# Tuning a nanobody against 6-carboxytetrahydropterin synthase

The target is 6-carboxytetrahydropterin synthase from Phytoactinopolyspora mesophila.

Target sequence: MSIHIDHDHMISRASTHHARRVHGHDWEVSWLPEQQLTRNKAITAMTLAEIVATKTADGGLHCDDPDWSLIDTLASELGLTGPAAVASLGA

Starting nanobody, numbered sequentially along the chain: QVQLVESGGGLAQAGGSLRLSCAASGRISSNSILAWFRQPPGKEREFVAAGFLNGAVSYYADSVKGRFTISRDNAKNTVYLQMNSLKPEDTAVYYCAALNGLRLLDEGEYDYWGQGTQVTVSS

Predicted starting complex, target first:
């Protein structure tokens, strides 16, 4: 489970999502369209994408999964709840 | 308070392998991130790899993808960097760092740093 990062791109290995650097220091992430993000928030968004894709491949994200604590924390940096982030990644 | 101890550096031939270790002590969450940075001679410190102690996600700089692999022993709060197919360009002091929070890849965001371990790759 990994994310590969270079100067202009971030690629999730478990999901189809990606991030790209746009003008200046702003980033856009494929599952958060039309939002410009700081680099750290783009990393957070890509981390969520990787976690959720891996859980989906392993039989789904159950309500008592210990990773919900991490998912909720990461989503809050993006102004989302964990469940809202998971729903957006599944759409 | 967290203390970090790197080990495993040394001399390698090009094409060879080394394994670095970073042991964390003190109060550290399994959701904490340990990272490897390196400073080549005469250059700025650069990101190499990072991962959650719980193994949820790993991150790699493009320059090391496919050659370096991060792993961990969560029971020992230790992260390893397996370095394969070493190149002379990998010569650097390698530093372990711990992230207090979820801001990754920016060295200014890391709260704790080790002393560094020298890796030298001869041609």
């Amino acid at each position: 489970m990994s994310i590969h990062i270079d100067h202009d791109h971030m690629i999730s290995r478990a999901s189809t999502h990606h991030a790209r650097r746009v003008h200046g220091h702003d980033w856009e992430v494929s599952w958060l369209p039309e939002q410009q993000l700081t680099r750290n928030k783009a990393i957070t968004a890509m981390t969520l994408a990787e976690i959720v894709a891996t859980k989906t491949a392993d039989g789904g994200l159950h309500c008592d999964d210990p990773d919900w604590s991490l998912i909720d924390t990461l989503a809050s940096e993006l102004g989302l709840t964990g469940p809202a982030a998971v729903a957006s990644l599944g759409a | 308070q967290v203390q970090l101890v790197e080990s495993g550096g040394g001399l390698a031939q090009a094409g060879g392998s080394l394994r670095l270790s970073c042991a964390a002590s003190g109060r550290i969450s399994s959701n904490s991130i340990l990272a490897w940075f390196r400073q080549p001679p005469g250059k700025e410190r650069e990101f190499v790899a990072a991962g959650f102690l719980n193994g949820a996600v790993s991150y790699y700089a493009d320059s090391v993808k496919g050659r370096f692999t991060i792993s961990r022993d969560n029971a020992k709060n230790t992260v390893y960097l397996q370095m394969n197919s070493l190149k002379p360009e990998d010569t650097a002091v390698y530093y372990c760092a711990a992230l207090n929070g979820l801001r990754l890849l920016d060295e200014g965001e890391y709260d704790y740093w080790g002393q560094g371990t020298q890796v030298t790759v001869s041609s």

Every structure and outcome here is predicted, and none comes from a measurement.

## 1. Gly55Tyr, Arg103Asn and Leu104Ile

Together, Gly55Tyr, Arg103Asn and Leu104Ile are predicted to strengthen binding greatly, and this variant becomes the working design. In CDR2, Gly55 only grazes target Met1, whereas tyrosine supplies a ring that rests against target Leu70. In CDR3, the long Arg103 hardly engages target Asn40, but the shorter asparagine lies against it and forms a hydrogen bond. Binder position 104 meets target Ile43 with either side chain.

Elsewhere, binder Tyr59, Leu105 and Asp106 gain contacts with target Ile43, Arg39 and Asn40, respectively, while binder Phe52 and Val57 lose some packing. This variant alone cannot tell us which mutation matters most.

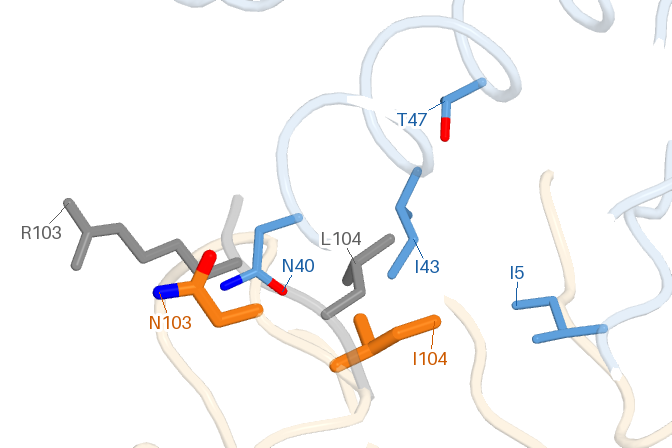
Leu104Ile and Arg103Asn are shown with old side chains in gray, new ones in orange, and target Ile5, Asn40, Ile43 and Thr47 in blue. Only one of the repeated predictions is pictured each time, with dashes for its possible hydrogen bonds; the description keeps to bonds found in a majority of the models.

## 2. Asn103Phe

When Asn103Phe enters the working design, predicted binding is much weaker, so asparagine stays. The phenyl ring only brushes target Asn40 and Glu77, and it has no amide with which to replace the hydrogen bond to Asn40. Binder Asp106 loses its bond to that residue too, which suggests that Asn103 supports a small polar network.

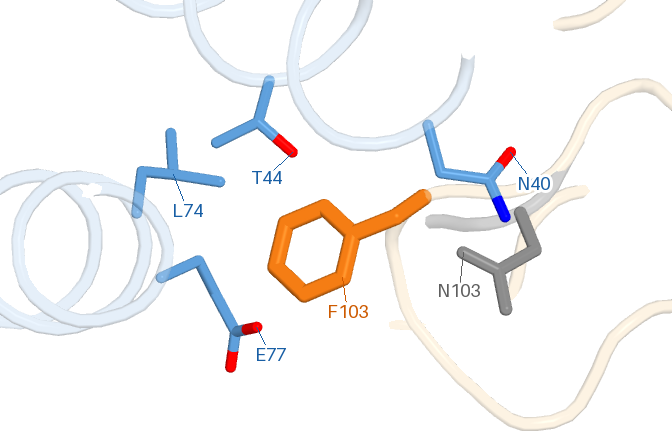
Asn103Phe is shown with target Asn40, Thr44, Leu74 and Glu77.

## 3. Val57Leu, Leu102Ile and Ile104Ser

Here we examine Val57Leu, Leu102Ile and Ile104Ser. Modelled binding falls sharply, and none is kept. Binder Leu57 retains target Met1 and trades Ile51 for Thr47 and Glu50, while binder Ile102 scarcely reaches target Leu74, against which the leucine rests.

Binder Ser104 gives up hydrophobic contact with target Ile43 for a hydrogen bond to Asn40. Meanwhile, binder Asn103 lets go of Asn40, and binder Leu105 of target Arg39. The new bond may be poor compensation for these losses, although the three effects cannot be separated.

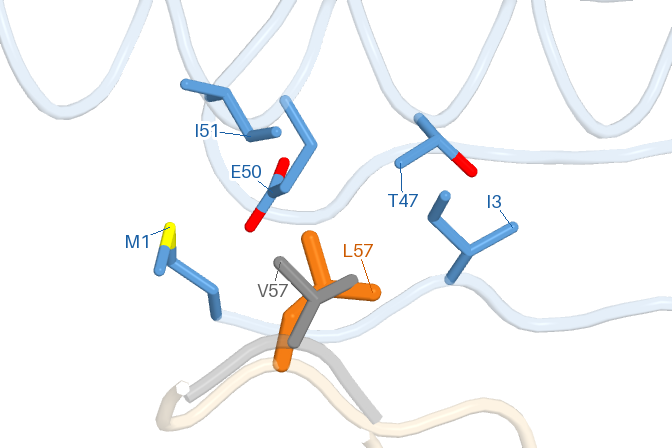
Val57Leu is shown with target Met1, Ile3, Thr47, Glu50 and Ile51.

## 4. Ala56Pro

Ala56Pro appears beneficial to predicted binding and joins the working design. The alanine in CDR2 makes only glancing contact with target Met1, whereas proline settles against it and a hydrogen bond forms between their backbones. Proline's ring restricts backbone rotation, so it may hold the loop in a shape suited to the start of the target chain.

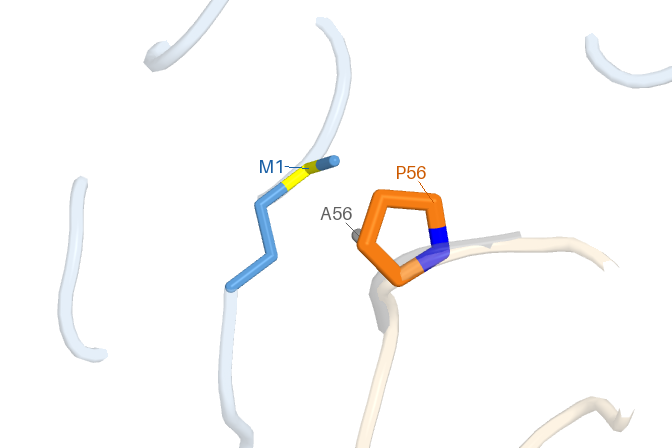
Ala56Pro is shown beside target Met1.

## 5. Gly101Thr

In the calculations, Gly101Thr is predicted to strengthen binding, and it is carried forward. Neither residue at this CDR3 position touches the target consistently. Binder Val57 and Leu102 even lose their packing against target Ile51 and Leu74, respectively, so the contacts do not explain the gain. Replacing a flexible glycine might steady the loop, but that is conjecture.

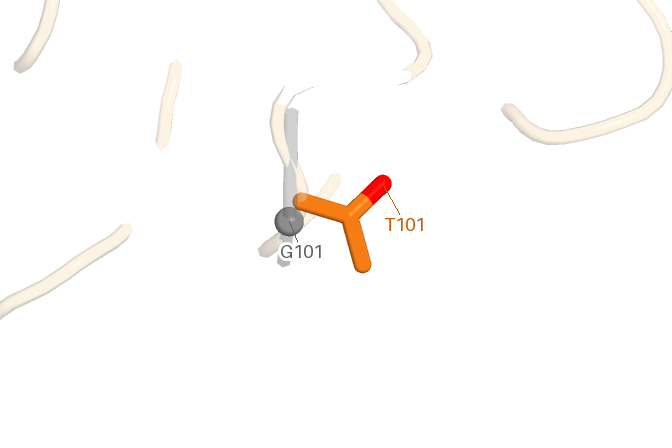
Gly101Thr is shown with no target residue near enough to draw.

## 6. Ile28Thr

When Ile28Thr is introduced, computed binding is essentially unchanged, and the working design keeps isoleucine. This CDR1 position has no lasting contact with the target in either form, which probably explains why a more polar side chain makes so little difference.

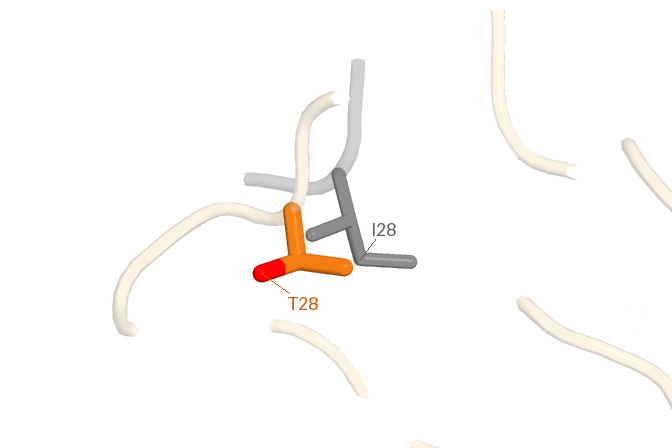
Ile28Thr is shown with no target residue within drawing range.

## 7. Tyr55Arg

Next we examine Tyr55Arg. Predicted binding is greatly diminished, and tyrosine is retained. In the working design, binder Tyr55 now nestles against target Met1, Ile51, Asp67 and Leu70, and hydrogen-bonds to Asp67.

You might expect arginine to pair with that aspartate, but the variant yields no reliable binding pose from which to read contacts. A plausible interpretation is that this largely hydrophobic patch suits an aromatic ring with a polar tip better than a flexible, charged chain.

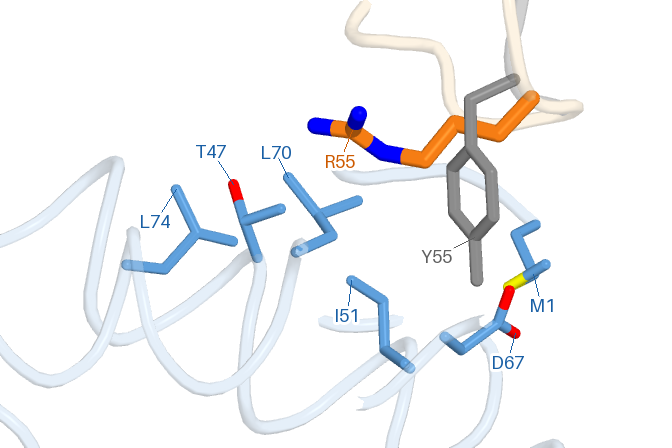
Tyr55Arg is laid onto the earlier design's pose, with target Met1, Thr47, Ile51, Asp67, Leu70 and Leu74.

## 8. Ile33Val

Ile33Val appears detrimental to modelled binding and is dropped. Neither side chain at this CDR1 site has a steady partner on the target, yet binder Leu102 loses its contact with target Thr44. The extra carbon of isoleucine may help support the binding loops from within the nanobody.

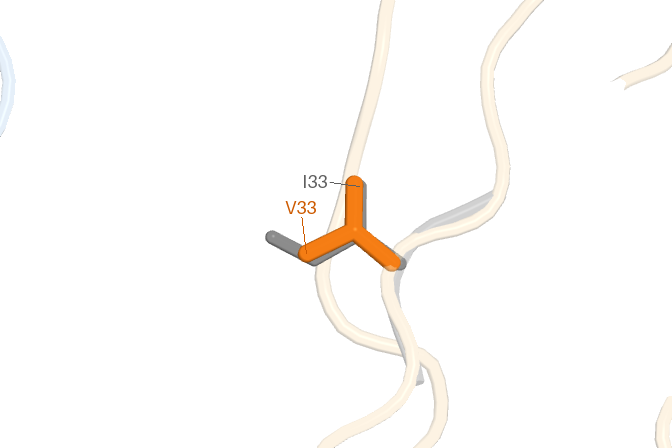
Ile33Val is shown with no target residue close enough to include.

## 9. Gly108Glu

Gly108Glu is predicted to leave binding about the same, so it is not adopted. Although it lies in CDR3, position 108 forms no persistent contact with the target before or after the mutation. The added negative charge presumably faces solvent.

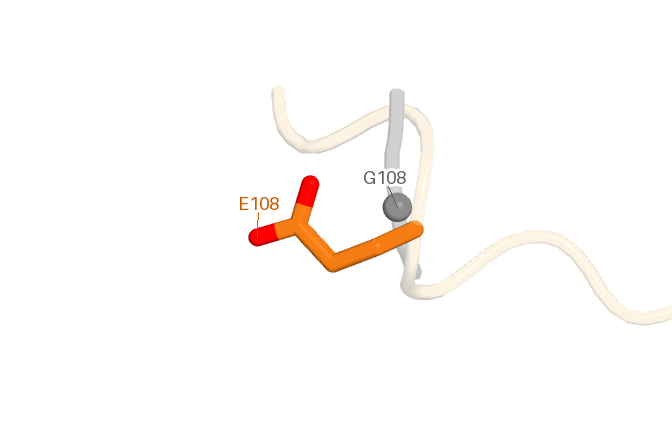
Gly108Glu is shown with the target too distant to draw.

## 10. Ser58Tyr, Tyr59Trp and Leu102Ser

When Ser58Tyr, Tyr59Trp and Leu102Ser are introduced together, predicted binding weakens severely, and the working design stands. In that design, binder Ser58 makes backbone hydrogen bonds with Met1 and Ile3 of a target strand. Binder Tyr59 lies against target Ile3, Ile5 and Ile43 and hydrogen-bonds to Thr47, while binder Leu102 covers target Thr44 and Thr47.

The variant cannot be placed on the target with confidence. Larger rings could crowd the strand pairing, and serine could forfeit the leucine's packing, but no single mutation can take the blame.

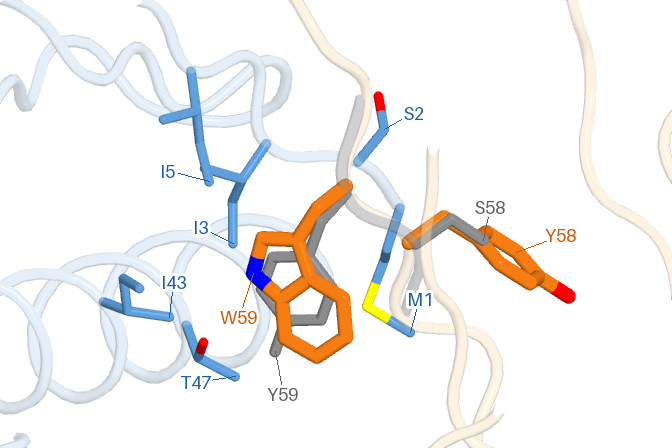
Tyr59Trp and Ser58Tyr are laid onto the earlier design's pose, with target Met1, Ser2, Ile3, Ile5, Ile43 and Thr47.

## 11. Asn54Arg, Gly108Glu and Asp111Leu

This variant combines Asn54Arg, Gly108Glu and Asp111Leu. Computed binding is practically unaffected, and none is carried forward. Position 54 in CDR2 and positions 108 and 111 in CDR3 lack stable target contacts in both designs. Each mutation alters charge, apparently at too great a distance from any partner for the combination to matter.

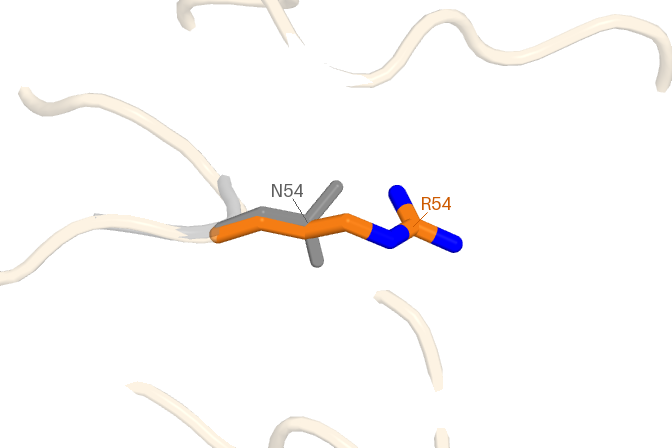
Asn54Arg is shown with no target residue near enough to draw.

## 12. Ile28Thr, Asn31Ile and Glu109Asp

Ile28Thr, Asn31Ile and Glu109Asp together appear inconsequential for predicted binding, and the working design stays as it is. Neither the old nor the new residues, at 28 and 31 in CDR1 and at 109 in CDR3, engage the target steadily. Belonging to a CDR does not by itself put a residue in the interface.

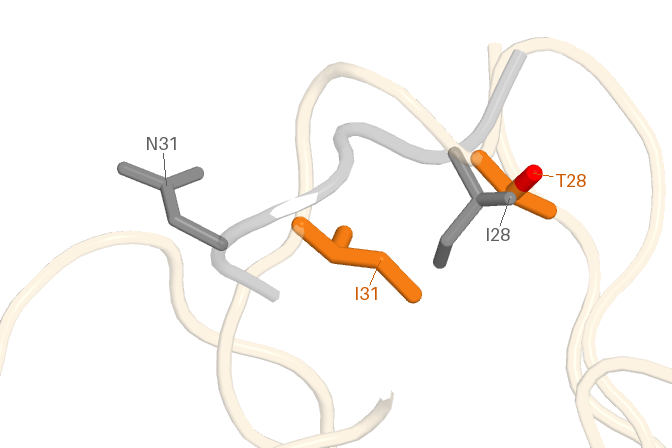
Asn31Ile and Ile28Thr are shown with the old binder laid onto the new pose and no target residue within drawing range.

## 13. Ile104Leu

In the calculations, Ile104Leu is predicted to weaken binding greatly, so isoleucine remains. This reverses one mutation from the first variant and shows that binder Ile104 matters in the working design.

Both isomers lie against target Ile43, so the contacts leave the difference unexplained. Isoleucine branches closer to the backbone, which may give a better fit or a more suitable loop shape.

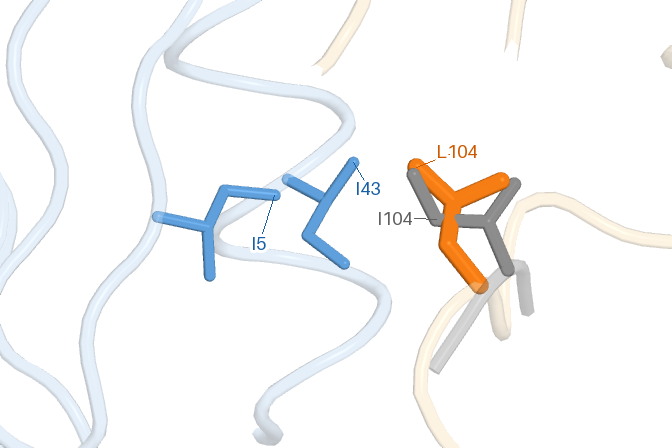
Ile104Leu is shown with target Ile5 and Ile43.

## 14. Val57Leu, Ser58Phe and Leu102Gly

With Val57Leu, Ser58Phe and Leu102Gly in place, modelled binding is far weaker, and all are discarded. Beforehand, binder Val57 touches target Met1, binder Ser58 pairs with the target strand, and binder Leu102 leans on target Thr44 and Thr47. Afterward, no trustworthy pose emerges.

Glycine removes a hydrophobic side chain, and phenylalanine may crowd the strand. Every variant that alters binder position 57, 58 or 102 fares badly, but all of them replace Leu102 alongside other residues, so the individual costs are unknown.

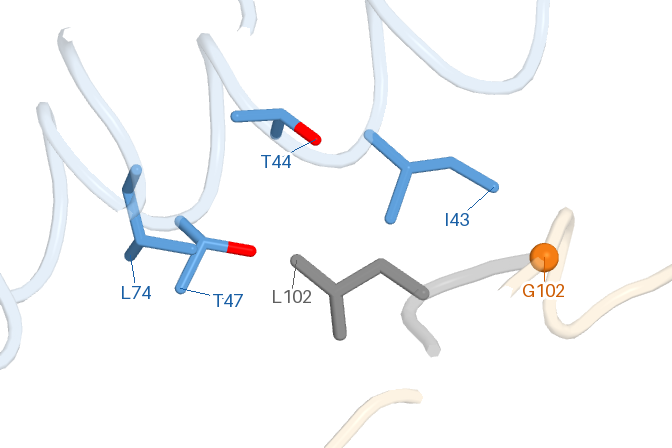
Leu102Gly is laid onto the earlier design's pose, with target Ile43, Thr44, Thr47 and Leu74.

## 15. Tyr59Phe

Here we examine Tyr59Phe. Predicted binding is diminished, and tyrosine is kept. The binder's ring still sits against target Ile3 and Ile5, but removing the hydroxyl eliminates the hydrogen bond to target Thr47, and contact with Ile43 disappears as well. The hydroxyl probably both supplies a bond and positions the ring between the target's strand and helix.

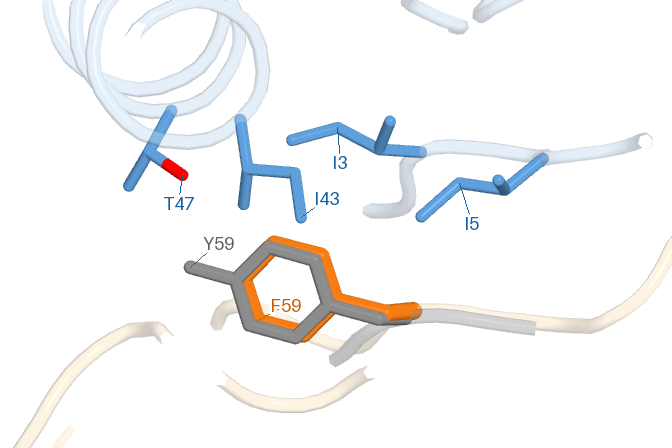
Tyr59Phe is shown with target Ile3, Ile5, Ile43 and Thr47.

## 16. Asn103Thr

Asn103Thr appears highly detrimental to computed binding and is not retained. Binder Asn103 rests against target Asn40 and hydrogen-bonds to it, whereas the threonine variant has no dependable pose. Threonine is polar too, but it is shorter and lacks an amide. Taken with the phenylalanine result, this suggests that the site depends on asparagine's particular reach and bonding geometry.

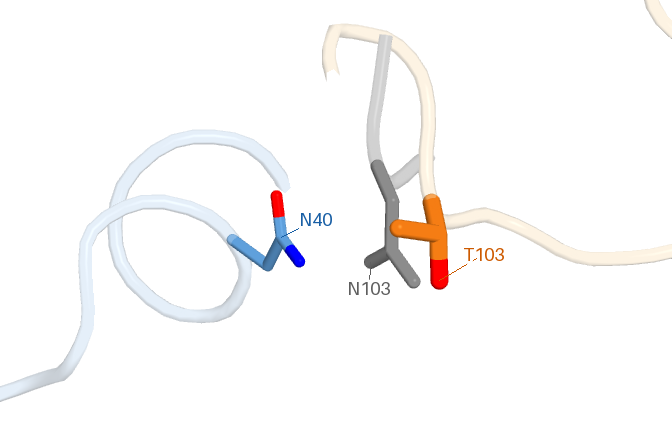
Asn103Thr is shown beside target Asn40.

## What this target wants from a binder

The best design overall carries Gly55Tyr, Ala56Pro, Gly101Thr, Arg103Asn and Leu104Ile. It is predicted to bind far better than the starting nanobody, and its interface is modelled with confidence.

Final sequence: QVQLVESGGGLAQAGGSLRLSCAASGRISSNSILAWFRQPPGKEREFVAAGFLNYPVSYYADSVKGRFTISRDNAKNTVYLQMNSLKPEDTAVYYCAALNTLNILDEGEYDYWGQGTQVTVSS

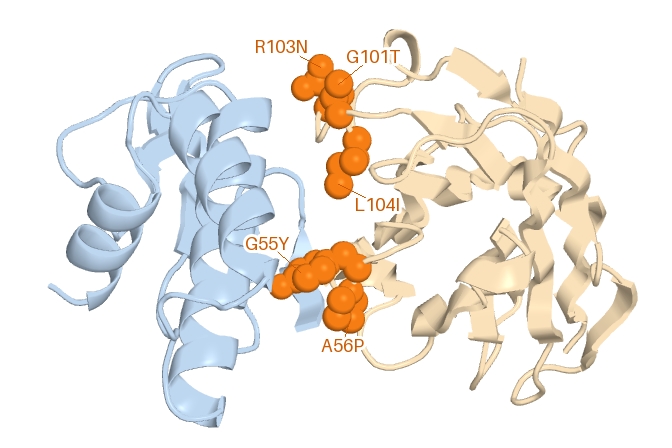
The whole final complex is shown with the target in pale blue, the binder in pale orange and the side chains that differ from the start as orange spheres.

The predictions favor a binder that pairs with the target's first strand, Met1 to Ile5, through the backbones of binder Ser58, Tyr60 and Asp62. Around that pairing, they favor proline at binder position 56, against target Met1, and tyrosines at 55 and 59. These tyrosines combine hydrophobic packing with hydrogen bonds to target Asp67 and Thr47, respectively.

Along the target's helical surface, the favored CDR3 offers Asn103's amide to Asn40 and Ile104's branched, hydrophobic side chain to Ile43. Binder Leu102 and Leu105 add packing, while binder Asp106 forms a salt bridge with target Arg39 and a hydrogen bond with Asn40. Binder Thr101 and Ile33 are also preferred, perhaps as indirect supports.

The predictions argue against arginine at binder position 55, phenylalanine or threonine at 103, and combinations that replace Leu102 while enlarging residue 57 or 58. Even the conservative Ile104Leu, Tyr59Phe and Ile33Val carry a predicted cost. The mutations tried at binder positions 28, 31, 54, 108, 109 and 111 appear tolerated but offer no predicted gain.